Designing a nanobody against an acidic, tryptophan-bearing surface

How does a small protein hold on to a surface that is both acidic and greasy? That is the problem this site poses. The target is an ASCH domain-containing protein from the Terrabacteria group. The face in question carries many acids, among them E13, E45, E48, E64, D110 and E114, and between them lie the aromatic rings of W12, W108 and W111. A binder has to answer the negative charge and also cover the rings.

The target's sequence: MIISERTAQFGWEDDDGRGMRIIRMIMDGSKTATCSPMFSYTEDELAEIYANKDQIVTVIDKDERPWCNIRMLDVFETPFGDPDPRLVSGEGAGEDAEKFRQDHRLEWKDWFEEQGYALTEQMMLVAEVFELVEVAE

The binder is a nanobody of 119 residues, numbered sequentially along the chain. Three loops, CDR1 to CDR3, do most of the work, helped by some framework residues. R100 and F102 in CDR3 already reach E45 and the tryptophans, while K57 in CDR2 pairs with D110.

The starting nanobody: QVQLVESGGGLVQAGGSLRLSCAASGYGVDRFRMGWYRQAPGKERELVAGISSSGTKTYYADSVKGRFTISRDNAKNTVYLQMNSLKPEDTAVYYCAARRPFPLALSYWGQGTQVTVSS

Modelled complex:
Amino acid sequence: MIISERTAQFGWEDDDGRGMRIIRMIMDGSKTATCSPMFSYTEDELAEIYANKDQIVTVIDKDERPWCNIRMLDVFETPFGDPDPRLVSGEGAGEDAEKFRQDHRLEWKDWFEEQGYALTEQMMLVAEVFELVEVAE
Amino acid sequence: QVQLVESGGGLVQAGGSLRLSCAASGYGVDRFRMGWYRQAPGKERELVAGISSSGTKTYYADSVKGRFTISRDNAKNTVYLQMNSLKPEDTAVYYCAARRPFPLALSYWGQGTQVTVSS
């Protein structure tokens, strides 16, 4: 597998193995999208994220070990309260936008508390939709 | 946008101590989690220690637990790695890294600082 200079990292301090579970979901095709709060980025950082569109990205773990390559099919903005269907289904919620929202309220709870923000339905997300290209051997 | 500058590396005898510093600058550095990675010759880079944006959550690789301590001072935008009871196996280039807690891998790296532990 050719390692891209562009990476997406899953796994971080003391996550009880959640990062590897997400990587395995990408590799088995059950996860095809990801998102993050748009306000957490500068304009220049958002430009770098949009530059991932149509590019090969290497999925890495917390130790920067590569696991698979994905192709970024689209990068876009969508509100948390009315999320794009591609994001909802790609995050494993099928057509259930409320399941998508509840899952992310739990996932992001600690970080939003640290930053002093509330996760509102008006909050804009930057979303990426992707497909698996190759698994590392 | 975000710049990281490490200092404090050097040569030390086994059993000794070093304190690494990582000075961070740029917009929003207090939103980043910070980590220390190391890479020894012929080995893969590994995450040694990590600290959350607020400083309230930490991570240590098993090989350094009880010997290394990560801390941060957000008023100074500086992250520290206190390394005690150093072993020859700790010899590596140590890198400071800043990452957001989201999978979009916008990461920033310092230049690295050499730590050499002699027996």

Every structure and every effect on binding described here is computed; nothing has been measured, and whether any of these designs really binds is unknown. Each step below starts from the working design, the best one so far.

1. What happens if two neighboring arginines in CDR3 change together, R99H and R100E? The pair is predicted to be strongly deleterious, so the working design stays as it is. Before the change, R99 hydrogen-bonds to the target's Q9, while R100 forms a salt bridge with E45 and hydrogen-bonds to the backbone of S40. Afterward the model places neither new side chain reliably. A likely reason is charge, since R100E sets an acid where the target already has one, but this step can't separate the two mutations.

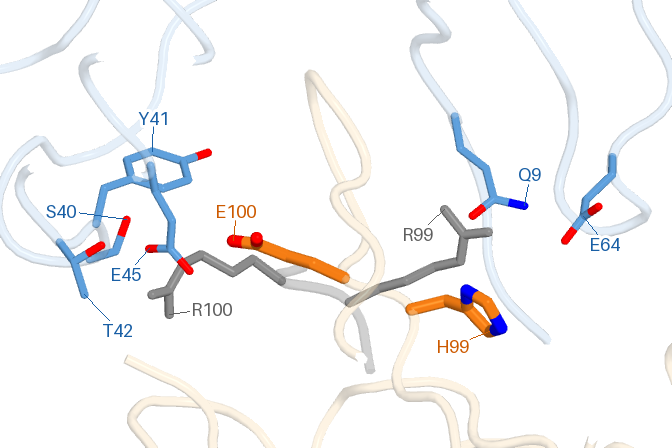
R99H and R100E near target residues Q9, S40 and E45, with the old side chains in gray, the new ones in orange and the target in blue. These views use one predicted model apiece and draw its polar contacts as dashes; only those that persist from model to model count as bonds in the text.

2. Can CDR1 make better use of its place on the surface with Y27A and R31F? Together they are predicted to be beneficial, and both are carried forward. Y27 had packed on T42, and A27 hardly reaches it. R31 had hydrogen-bonded to the backbone of F39 and packed on Q115; F31 instead packs on F39, S40, W111, Q115 and Y117. An aromatic ring probably suits this partly aromatic patch better than a charge does, though the gain belongs to the pair and neither mutation is tested alone.

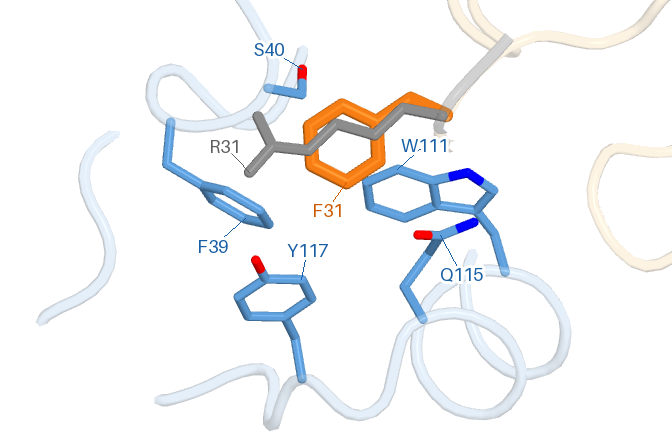
R31F beside target residues F39, S40, W111, Q115 and Y117.

3. P101 in CDR3 packs on the target's W111. Would a smaller side chain, P101A, do as well? Predicted binding is weaker, and P101 is kept. A101 still packs on W111, so the main contact survives in name. Around it, R33 loses its salt bridge with E13, and L47 shifts from K62 to E13. Alanine offers less nonpolar surface to the tryptophan, which may account for part of the loss.

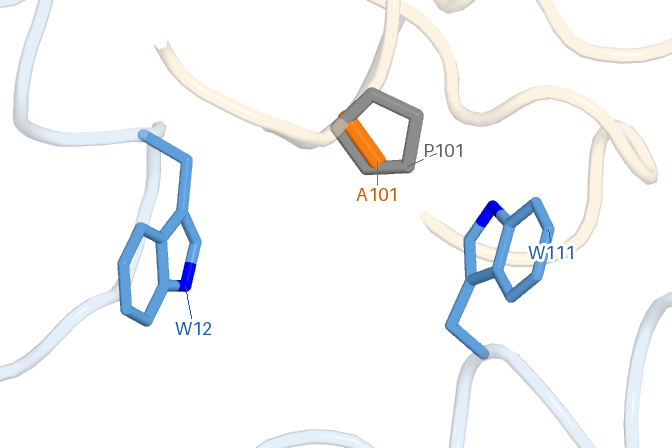
P101A against target residues W12 and W111.

4. How much ring does the next position need? Consider F102V, also in CDR3. The mutation is predicted to destabilize the complex severely, and it is dropped. F102 packs on S36, P37, Y41, W108 and W111; V102 keeps only S36 and W111. Valine is nonpolar but smaller and not aromatic, so it presumably covers too little of this pocket.

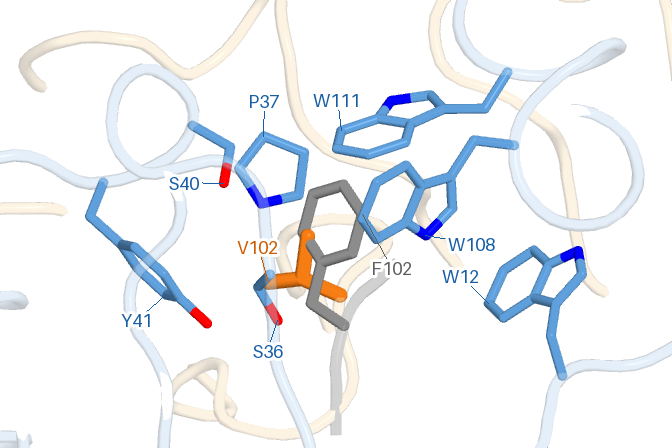
F102V among target residues S36, P37, W108 and W111.

5. L106, near the end of CDR3, packs on the helical residues E45 and E48. What does L106P do there? The predicted effect is positive, and P106 joins the working design. In this model the proline packs on E45 alone, so a count of neighbors would not have foretold the gain. One possible reason is size: proline is more compact than leucine, and leucine's extra greasy bulk has little to gain beside two acids.

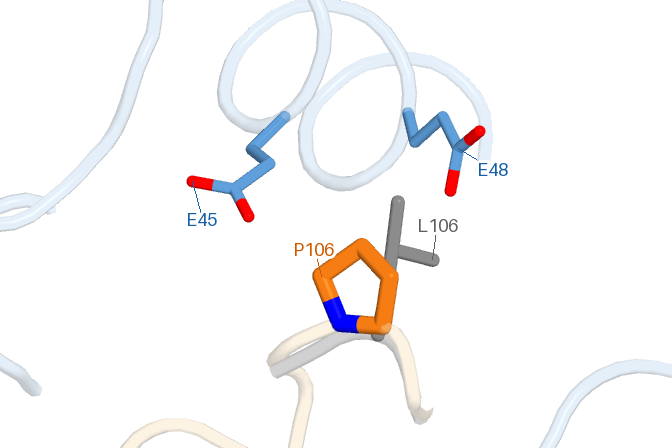
L106P facing target residues E45 and E48.

6. Does a small serine in CDR2 matter? S53G tests it by removing the side chain. The mutation is predicted to be deleterious, and S53 stays. The serine hydrogen-bonds to E114 and Q115, whereas the glycine has only a marginal contact with E114. Glycine has no side chain with which to replace those polar contacts, which probably explains much of the result.

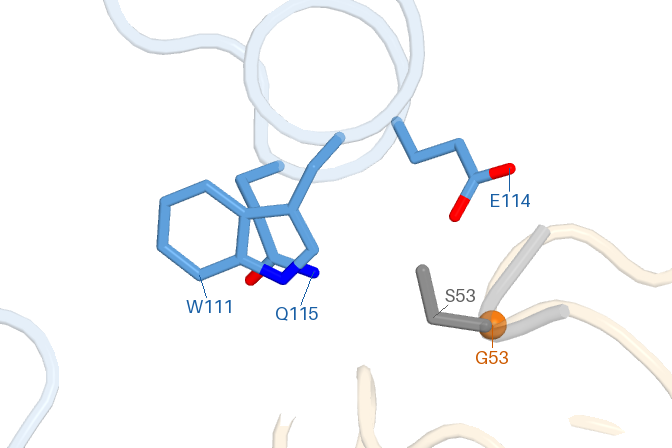
S53G near target residues W111, E114 and Q115.

7. Step 1 changed R99 and R100 together. What does position 99 do when it changes alone, as R99S? This time predicted binding is stronger, and S99 is carried forward. R99 had hydrogen-bonded to and packed on Q9, yet S99 makes no lasting contact with the target at all. The contacts therefore don't explain the gain. They do suggest that the arginine's link to Q9 is dispensable.

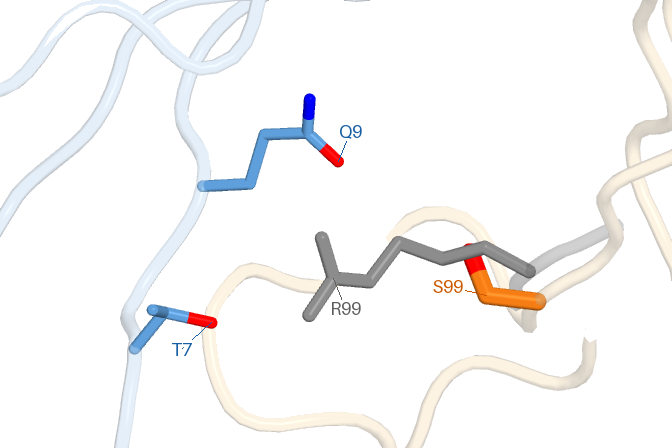
R99S near target residues T7 and Q9.

8. Now that position 106 holds a proline, would a longer, flexible nonpolar side chain serve better? With P106M, the complex is predicted to be strongly destabilized, and the proline remains. Oddly, M106 packs on the same three residues as P106 does in the current model: E45, E48 and I49. The changes lie elsewhere, where Y37 loses its hydrogen bond to Q9 and its packing on E64. Methionine's greater bulk may be part of the trouble, but the local contacts don't account for so large a loss.

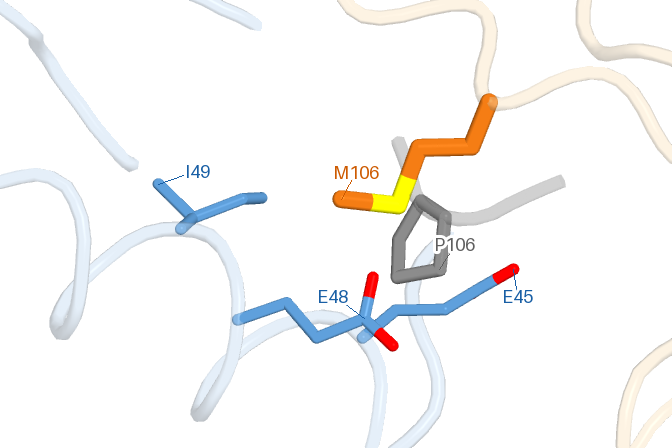
P106M against target residues E45, E48 and I49.

9. If position 102 wants a ring, will any ring do? F102Y keeps the aromatic group and adds a hydroxyl. It is predicted to be highly deleterious, and F102 is retained. The phenylalanine packs on S36, P37, W108 and W111, while the tyrosine has no dependable placement in the model. The likeliest difference is polarity, because the hydroxyl is the only thing added to a side chain otherwise surrounded by mostly nonpolar neighbors.

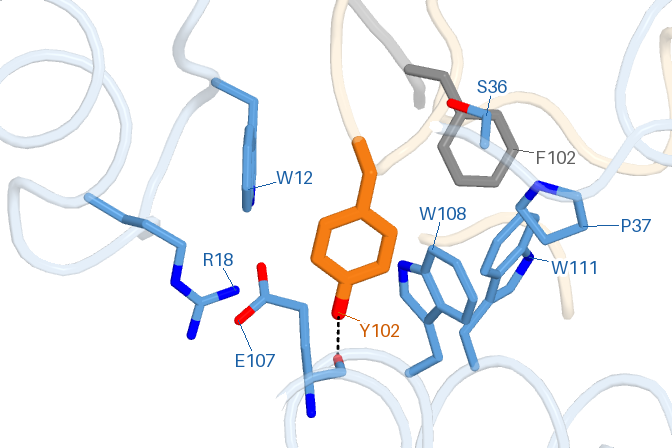
F102Y among target residues S36, P37, W108 and W111.

10. What if CDR2 and CDR3 each receive a branched nonpolar residue, S52L and P103V? The predicted effect is strongly negative, and neither is kept. S52 has only slight contact with W12, E13 and E114. P103 does more, pairing backbone to backbone with Q9 and packing on F10. In the variant, neither new residue settles into a trustworthy position. The step can't say which mutation does the harm, nor do the contacts show why.

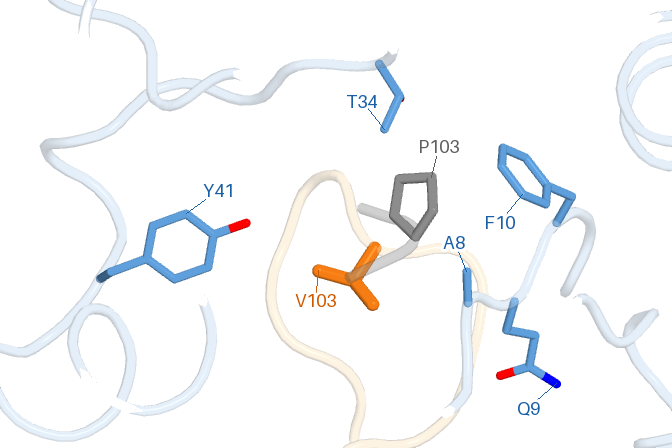
P103V laid onto the earlier design's pose, near target residues Q9, F10 and T34.

11. With so many acids nearby, should another arginine help? Here S52T is combined with Y108R. The pair is predicted to weaken binding greatly, and the working design is unchanged. Y108 hydrogen-bonds to and packs on E45; R108 forms a salt bridge with E48 instead. T52 touches little, as S52 did. Meanwhile Y37 loses its contacts with Q9 and E64, and K57 no longer packs on D110. The new charge pair evidently doesn't make up for the rest, but the blame can't be divided between the two mutations.

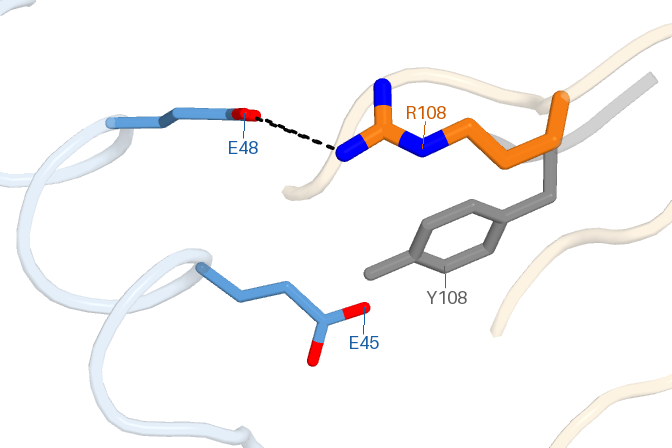
Y108R near target residues E45 and E48.

12. Could an arginine work at position 101, beside the tryptophans? P101R is predicted to be strongly deleterious, so P101 stays once more. On paper the mutation gains contacts: R101 packs on W12 as well as W111 and forms a salt bridge with E107. Yet L47 loses its packing on K62 and its backbone hydrogen bond to D63, and Y37 loses Q9. A long, charged side chain probably fits less well here than a compact, nonpolar one.

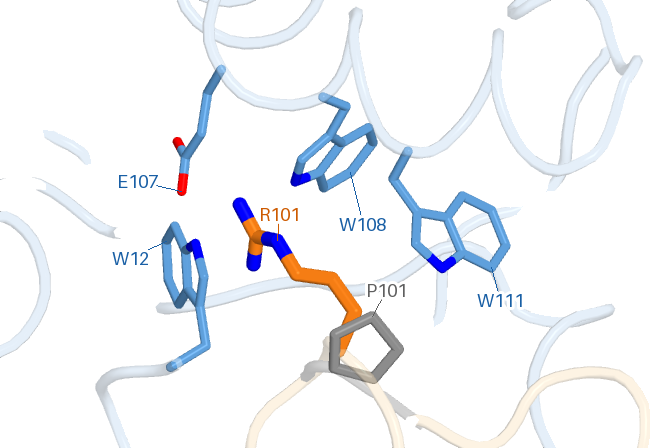
P101R near target residues W12, E107 and W111.

13. Which matters at position 100, the arginine itself or merely something polar? R100S, tested alone, gives an answer. Predicted binding is far weaker, and R100 is kept. The arginine hydrogen-bonds to the backbone of S40, packs on S40 and Y41, and forms a salt bridge with E45. The serine finds no reliable position. It is polar but short and uncharged, so it can't replace the salt bridge, which is the probable reason for the loss.

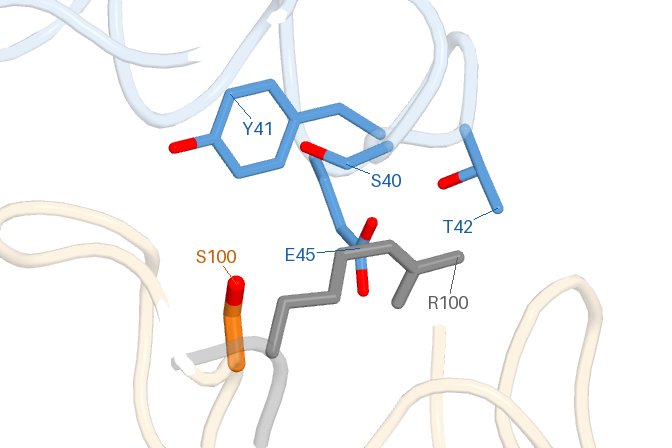
R100S near target residues S40, Y41 and E45.

14. P106 sits beside two glutamates. Is this, then, the place for a positive charge? P106R is predicted to destabilize the complex strongly, and the proline holds its position. R106 does form a salt bridge with E48, but the packing on E45 and I49 is gone, and Y37 again loses its contacts with Q9 and E64. Arginine, like methionine and leucine, is bulkier than proline, and that may weigh more here than matching the charge.

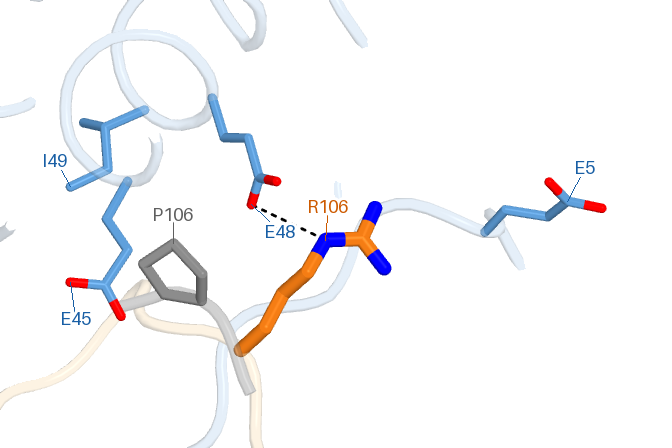
P106R near target residues E45, E48 and I49.

15. Y59 in CDR2 packs on E13 and K62. What if a smaller polar residue takes its place, as in Y59N? The mutation is predicted to be deleterious, and Y59 remains. N59 still packs on E13 but no longer on K62. S53 also loses its hydrogen bond to E114, and L47 its backbone hydrogen bond to D63. Asparagine is smaller and has no ring, so it probably covers less of this loop surface.

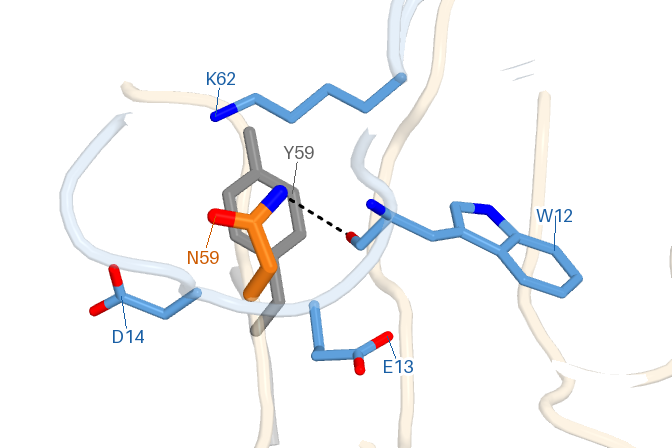
Y59N near target residues W12, E13 and K62.

16. Finally, what follows from R100G together with P106L, which restores the original leucine? The pair is predicted to be very harmful, and neither is adopted. R100's salt bridge with E45 and P106's packing on E45, E48 and I49 give way to two residues that the model can't place with confidence. Glycine has no charge to offer E45, which fits the loss seen with R100S, but this step alone doesn't divide the effect between the two positions.

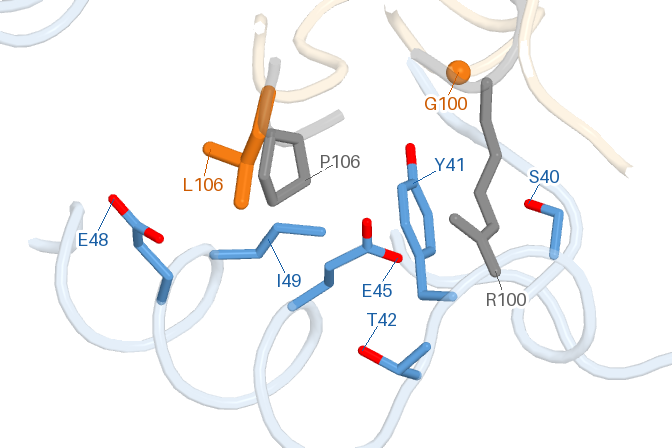
R100G and P106L near target residues S40, E45, E48 and I49.

The overall best is therefore the design carrying Y27A, R31F, R99S and L106P, and it is predicted to bind far more strongly than the starting nanobody.

The final nanobody: QVQLVESGGGLVQAGGSLRLSCAASGAGVDFFRMGWYRQAPGKERELVAGISSSGTKTYYADSVKGRFTISRDNAKNTVYLQMNSLKPEDTAVYYCAASRPFPLAPSYWGQGTQVTVSS

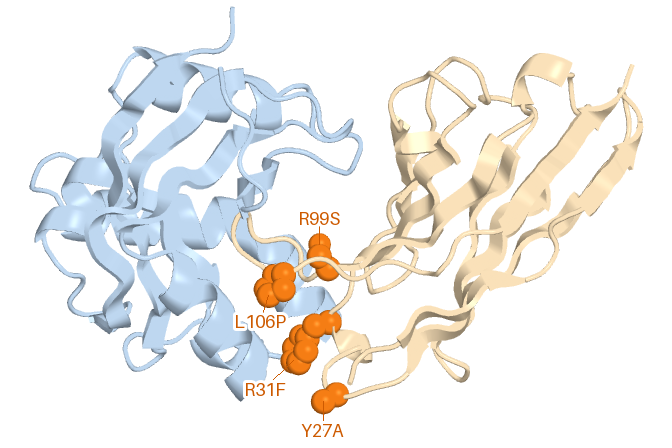
The whole final complex, with the target in pale blue, the binder in pale orange and the side chains that differ from the start as orange spheres.

What does this target want from a binder, then? The predictions favor a CDR3 that joins one well-placed charge to a compact, nonpolar surface. Position 100 calls for arginine, to pair with E45 and reach S40. Position 102 calls for phenylalanine, since both a smaller side chain and a hydroxylated ring fare far worse. Position 101 favors proline against W111, and position 106 favors proline over bulkier leucine, methionine or arginine, although the contacts explain that preference only in part.

In CDR2, S53 is worth keeping for its polar contacts with E114 and Q115, and Y59 for its packing on E13 and K62. In CDR1, phenylalanine at position 31 looks favorable beside F39, W111 and Y117, with the reservation that it was tested only together with Y27A. Serine is preferred to arginine at position 99, for reasons the contacts don't reveal. Positions 52, 103 and 108 changed only in pairs, so their separate roles stay open.

What should be avoided? Chiefly, adding arginines just because the surface is acidic. At positions 101 and 106 a new salt bridge appears, and the predicted binding still falls sharply. On this surface, the predictions favor charge where it already fits and compact, nonpolar side chains around it.